# Minibinder against an OmpH family outer membrane protein from Clostridium

A tyrosine on a target helix is the most distinctive feature of this site: a broad aromatic ring with a polar tip, set among charged and small polar residues. The target is an OmpH family outer membrane protein from Clostridium, and the sequence shown may be one domain of it. The binder is an 81-residue minibinder. Structures and outcomes on this page are all computed; nothing here has been measured.

Target sequence: MKKLIAFVFTFLLFSFGASHHAFAATNDSKDDVLTKIQQTNQQIQVLIDNAKVKGSEINAKLDKQIIDLQNQKAAYAGQEDKIAEIDKEIAELKDEASKDIDKLCLDLYNETEDLANAMVKEAQAAGIQVEKQYFDQNIGGKIIAIDPIQVVA

Starting binder sequence: SEMIRRMIRMNERMIREVERMLARVDRMMEEIDRADRPADIKLENNSYLFGIKMYLARTKNRLEMRIVHLEFLLAKVEAAQ

The tyrosine is the target's Tyr109. In the starting model, binder helix 2 runs along the site. Its Ala39 touches the target's Ala91 and Glu92, Leu43 covers Lys94 and Asp95, and Phe50 sits against Asp102 and Cys105. Further along, Ala57 and Met54 meet Tyr109, Asn61 hydrogen-bonds to Glu113, Asn117 and Lys132, and Phe72 rests on Gln124. Helix 1 contributes Asp33, which forms a salt bridge with the target's Lys99.

Each variant is compared with the template, meaning the best design so far. Substitutions that improve the prediction are kept in the template; all others are dropped.

## 1. S47N

The substitution S47N, on binder helix 2, is predicted to be deleterious, and the template is unchanged. Ser47 has only marginal contact with the target's Ser98 and Lys142. Asn47 hydrogen-bonds to both, and the binder's Phe50 also gains contact with Lys142. These additions would suggest a better interface, so the contacts do not explain the result. New hydrogen bonds in a model are no guarantee of stronger predicted binding.

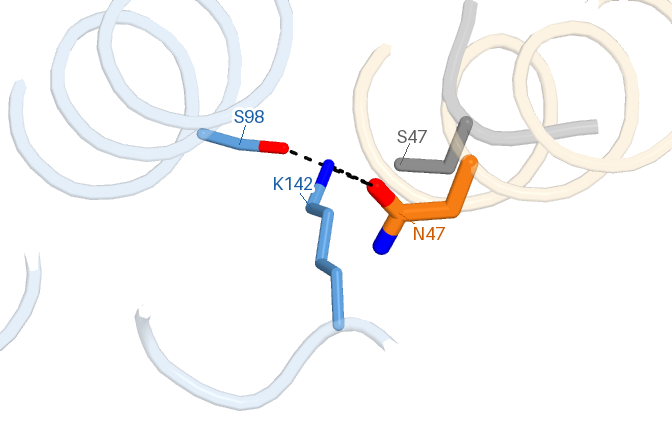
Close-up of S47N with the old side chain in gray, the new one in orange and the target's Ser98 and Lys142 in blue. In every panel, a dashed line is a polar contact in that particular model; the description keeps to bonds found in a majority of the models.

## 2. L43F

L43F, also on helix 2, is strongly disfavored by the calculation, so Leu43 stays. In the template, Leu43 lies against the target's Lys94 and Asp95, where it can cover the carbon-rich part of the lysine chain. With Phe43 the model no longer settles on a reliable placement, and its contacts cannot be read. Both side chains are hydrophobic, so the larger size of phenylalanine is the likelier problem.

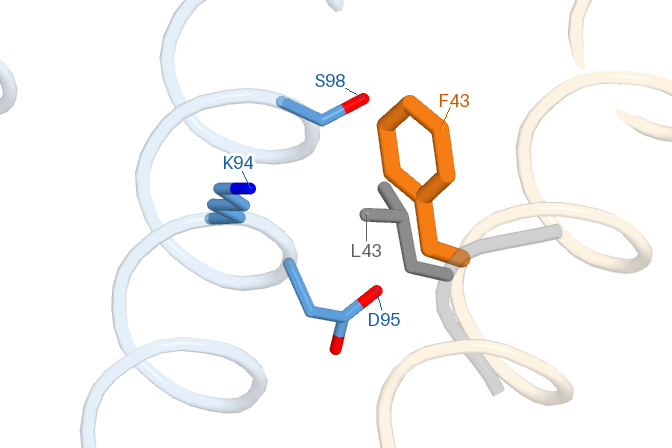
Close-up of L43F with the target's Lys94, Asp95 and Ser98.

## 3. F50M

Predicted affinity falls sharply with F50M, and the template keeps its phenylalanine. Phe50 is near the middle of the helix 2 interface, against the target's Asp102 and Cys105. The methionine variant has no dependable predicted placement, so there are no new contacts to compare. Methionine is hydrophobic too but lacks an aromatic ring, which suggests that the flat, rigid ring matters here.

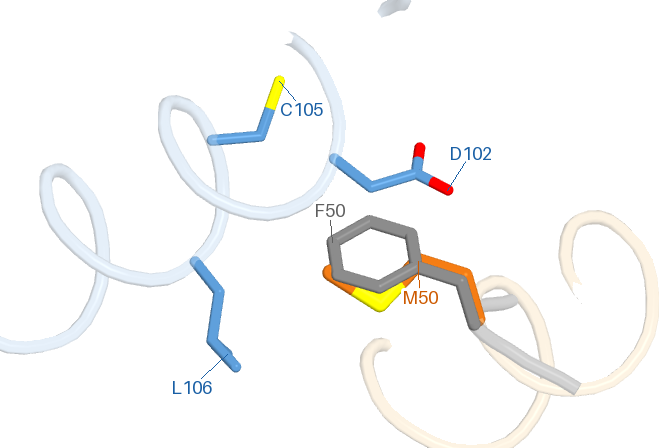
Close-up of F50M with the target's Asp102, Cys105 and Leu106.

## 4. N11L and Y48V

This variant combines N11L on helix 1 with Y48V on helix 2. The pair is predicted to be beneficial, and both substitutions enter the template. Neither position has a steady contact with the target before or after the change. The pose shifts: the backbone of the binder's Arg58 gains a hydrogen bond to Tyr109, while Met65 loses its contact with Lys132. These mixed changes do not account for the gain, and the two substitutions were not separated, so neither can be credited alone.

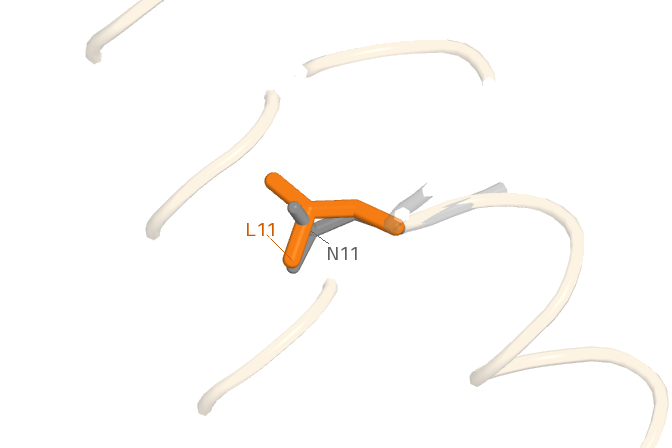
Close-up of N11L, where no target residue is close enough to be drawn.

## 5. A57L

With A57L on helix 2, predicted affinity is higher, and the template now carries Leu57. Ala57 already touches the target's Tyr109 and hydrogen-bonds to it through its backbone. Leu57 keeps both interactions, and Met65 regains its contact with Lys132. A plausible reason is size: leucine can cover more of the tyrosine than alanine's single methyl group, without giving up the backbone hydrogen bond.

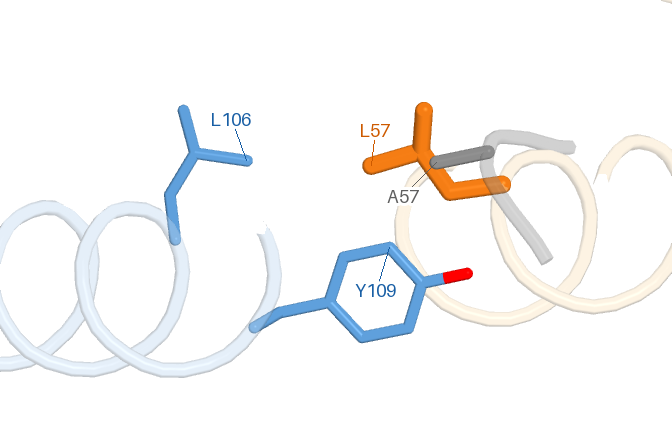
Close-up of A57L with the target's Leu106 and Tyr109.

## 6. L43D

L43D is disfavored by the calculation, and Leu43 remains in the template. The contact with the target's Lys94 disappears. Asp43 stays beside Asp95 and gains a hydrogen bond to Ser98, while Met54 elsewhere on the binder loses its contact with Ile144. The probable cost is electrostatic, since the new side chain places one negative charge close to another. The hydrogen bond to Ser98 does not appear to make up for it.

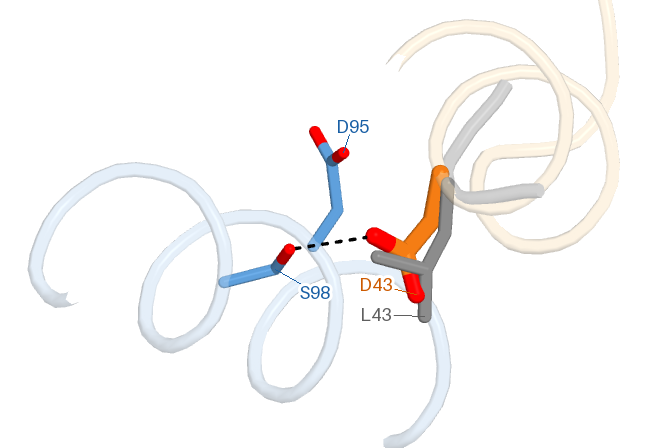
Close-up of L43D, the old binder laid onto the new pose, with the target's Asp95 and Ser98.

## 7. L57D

Replacing Leu57 with aspartate, L57D, is predicted to be strongly deleterious; the template retains leucine. Leu57 sits on Tyr109 and uses its backbone to hydrogen-bond to the same residue. For Asp57 the model gives no trustworthy arrangement at the interface, so the fate of those contacts is unknown. A likely reason is that a charged side chain is costly to bury against an aromatic ring.

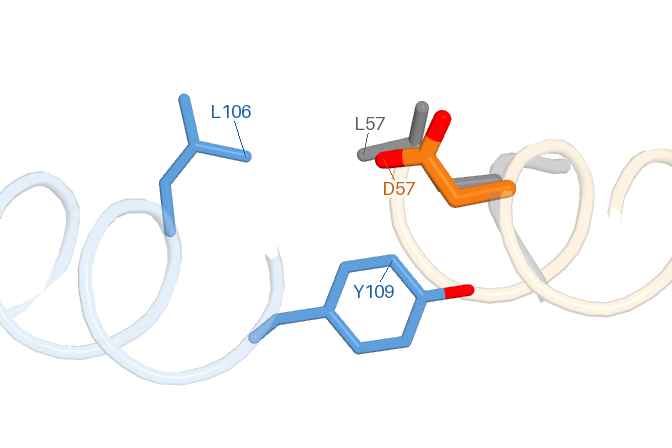
Close-up of L57D with the target's Leu106 and Tyr109.

## 8. L57N

L57N is predicted to be neutral, and the template keeps Leu57. Asn57 preserves both the contact with Tyr109 and the backbone hydrogen bond to it, and the binder's Asn61 gains contact with Lys132. Asparagine is nearly the same size as aspartate but uncharged. The contrast with L57D therefore points to negative charge, rather than polarity in general, as the feature this position tolerates poorly.

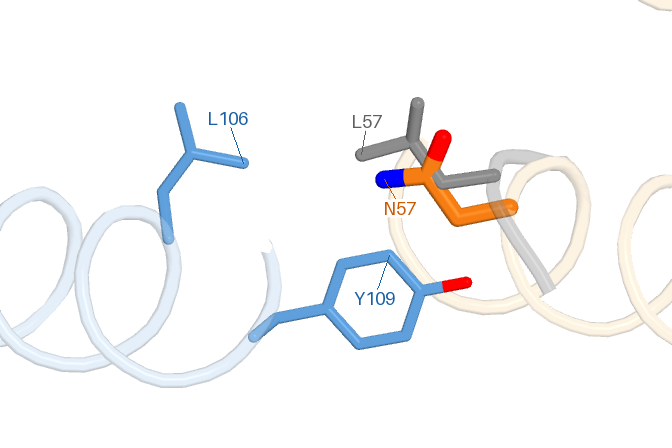
Close-up of L57N with the target's Leu106 and Tyr109.

## 9. R66M

For R66M on helix 2, predicted affinity rises, and Met66 joins the template. Neither arginine nor methionine makes a steady contact with the target at this position. The changes are in its surroundings: Asn61 gains contact with Lys132, His69 gains a hydrogen bond to Glu131, and Arg58 loses its contact with Tyr134. The two gains are consistent with the improvement, but nothing at position 66 itself shows how the substitution would produce them.

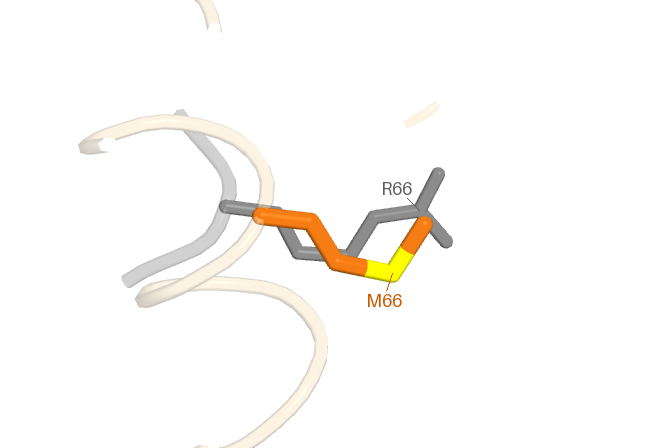
Close-up of R66M, where no target residue is close enough to be drawn.

## 10. D40N

The calculation treats D40N as neutral, so the template is left as it was. Asp40 lies near the start of helix 2 and only grazes the target's Ala91, as does Asn40. The substitution removes a negative charge while keeping a similar shape. With so little contact at stake, and none of it dependent on charge, a flat result is unsurprising.

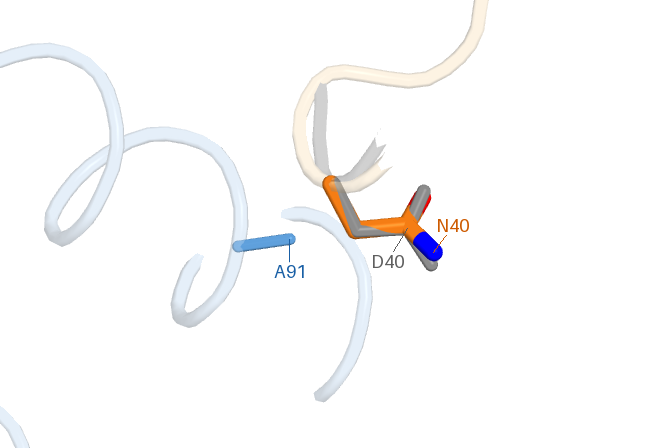
Close-up of D40N with the target's Ala91.

## 11. F50L and F72I

Here F50L and F72I are made together on helix 2. Predicted affinity is far lower, and both phenylalanines stay. In the template, Phe50 now reaches Lys142 as well as Asp102 and Cys105, while Phe72 covers Gln124 and Gly127. The double variant has no reliable modelled interface. Both substitutions swap a ring for a branched aliphatic chain, and F50M suggests that losing the ring at 50 is costly, but the share due to F72I is unknown.

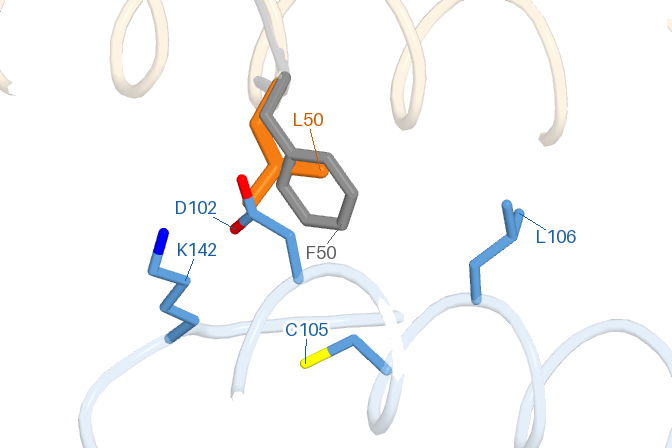
Close-up of F50L, the variant laid onto the earlier design's pose, with the target's Asp102, Cys105, Leu106 and Lys142.

## 12. D33Q and N61H

D33Q on helix 1 and N61H on helix 2 are combined, and the pair is strongly disfavored; the template is retained. Gln33 replaces the salt bridge to Lys99 with a hydrogen bond. His61 turns to Tyr109 and Glu113, giving up Asn61's hydrogen bonds to Glu113, Lys132 and Asp147. The pose moves, and Arg58 loses its salt bridge with Asp136. Fewer charge-paired contacts may explain the drop, but it cannot be assigned to either substitution.

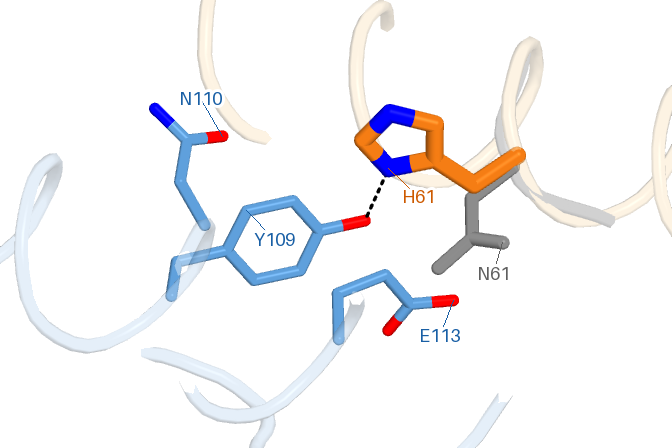
Close-up of N61H, the old binder laid onto the new pose, with the target's Tyr109, Asn110 and Glu113.

## 13. F50L and N61R

F50L returns, this time with N61R. The pair is predicted to be strongly deleterious and is not kept. Phe50's contacts with Asp102, Cys105 and Lys142 and Asn61's polar network can no longer be followed, because the variant lacks a credible predicted pose. Arginine would bring a positive charge close to the target's Lys132, a possible source of repulsion. Still, F50L is present too, so the effect of N61R remains open.

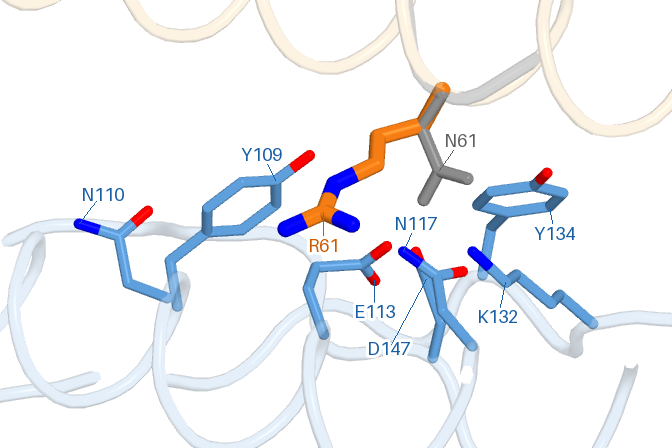
Close-up of N61R, the variant laid onto the earlier design's pose, with the target's Tyr109, Asn110, Glu113, Asn117, Lys132, Tyr134 and Asp147.

## 14. L43E

Predicted affinity is lower with L43E, and leucine is kept. Glu43 gives up Lys94, keeps contact with Asp95, and adds both contact and a hydrogen bond with Ser98. The pose shifts, costing Phe50 its contact with Lys142 and Val68 its contact with Val120. As with L43D, an acidic side chain beside the target's Asp95 is a reasonable explanation, and again the link to Ser98 does not offset the loss.

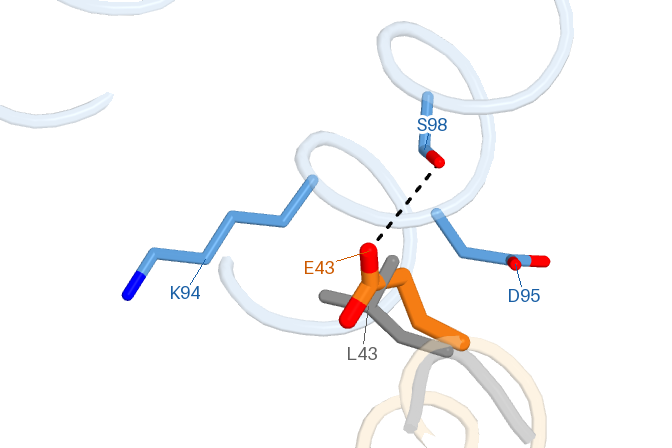
Close-up of L43E, the old binder laid onto the new pose, with the target's Lys94, Asp95 and Ser98.

## 15. L43Q and N61H

L43Q is paired with N61H, and the combination is predicted to be deleterious, leaving the template in place. Gln43 touches Asp95 and Ser98 but not Lys94. His61 again trades Asn61's hydrogen bonds for contacts with Tyr109 and Glu113, and Arg58 again loses its salt bridge with Asp136. Gln43 has no charge, so repulsion from Asp95 cannot be blamed; lost hydrophobic cover over Lys94 is one possibility, but N61H may contribute as much.

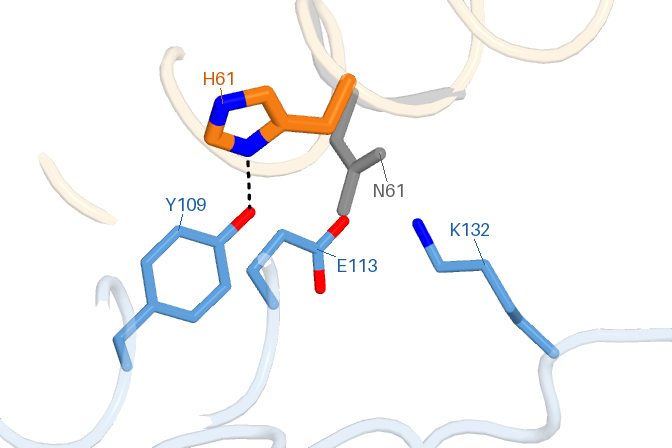
Close-up of N61H, the old binder laid onto the new pose, with the target's Tyr109, Glu113 and Lys132.

## 16. D33E

D33E, on helix 1, makes almost no difference to predicted affinity, and the template keeps Asp33. Glu33 maintains the salt bridge with Lys99 and adds contact along the lysine, though it also comes near the like-charged Asp95. Arg58 gains contact with the target's Tyr134. The shared negative charge probably matters more here than the length of the side chain that carries it.

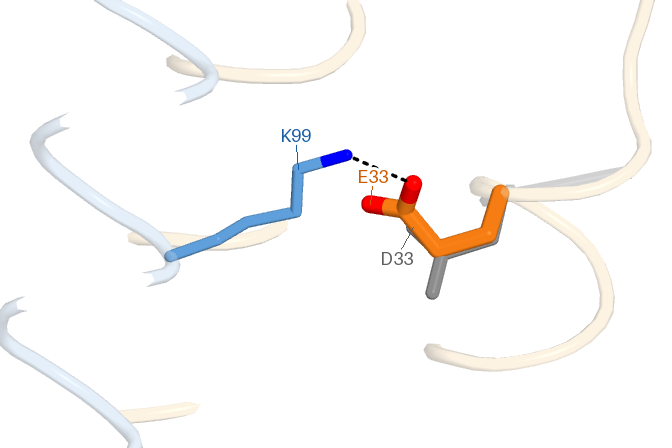
Close-up of D33E, the old binder laid onto the new pose, with the target's Lys99.

## 17. A39G

A39G, near the start of helix 2, is strongly disfavored by the calculation, so Ala39 stays. Gly39 keeps only a trace of contact with Ala91 and loses Glu92. The pose shifts, and the damage spreads: Leu43 loses Lys94 and Asp95, and Phe50 loses Lys142. Glycine makes a helix more flexible, which may explain why residues further along are affected as well.

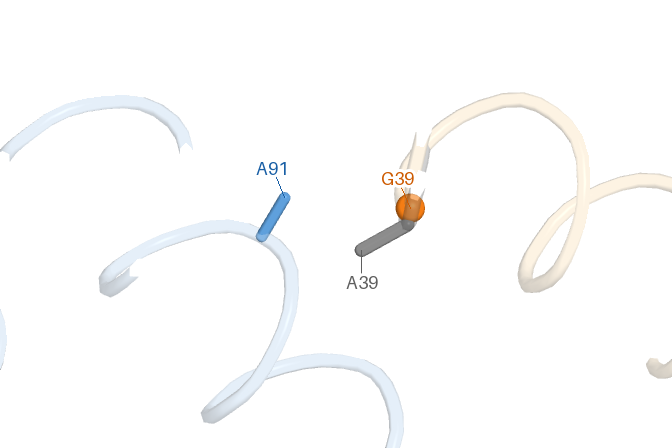
Close-up of A39G, the old binder laid onto the new pose, with the target's Ala91.

## Final design

The best design carries N11L, Y48V, A57L and R66M. Its predicted affinity is far higher than that of the starting design, and its modelled interface is confident.

Final binder sequence: SEMIRRMIRMLERMIREVERMLARVDRMMEEIDRADRPADIKLENNSVLFGIKMYLLRTKNRLEMMIVHLEFLLAKVEAAQ

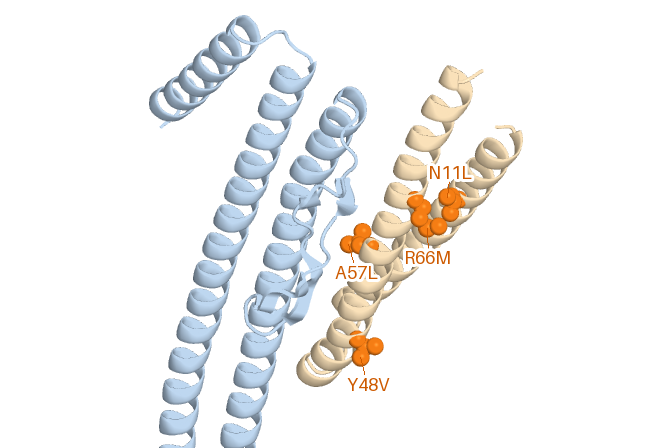
The whole final complex, with the target in pale blue, the binder in pale orange and the side chains that differ from the start as orange spheres.

## What this target wants from a binder

The predictions favor a binder whose helix 2 lies along the site, with an acidic anchor on helix 1. At position 39, a small alanine is favored over glycine. Position 43 wants leucine: phenylalanine, aspartate and glutamate are all disfavored there, and glutamine fares poorly in a pair. Position 50 wants phenylalanine; methionine is strongly disfavored, and leucine appears only in pairs that fail badly in the calculation.

Against Tyr109, position 57 accepts leucine or asparagine about equally, with leucine predicted to be better than alanine. Aspartate should be avoided. At position 33, either acid keeps the salt bridge to Lys99; the neutral glutamine looks less suitable, though it was modelled only alongside N61H. Asparagine at 61 supports a polar network with Glu113, Lys132 and Asp147, and neither histidine nor arginine is favored in the pairs that contain them. Phe72 is best kept, with the same caution.

Contacts alone are an incomplete guide. S47N adds hydrogen bonds yet is disfavored, while R66M and the N11L and Y48V pair improve the prediction without steady target contacts of their own. Positions away from the interface therefore deserve attention too, even when the model does not show why they matter.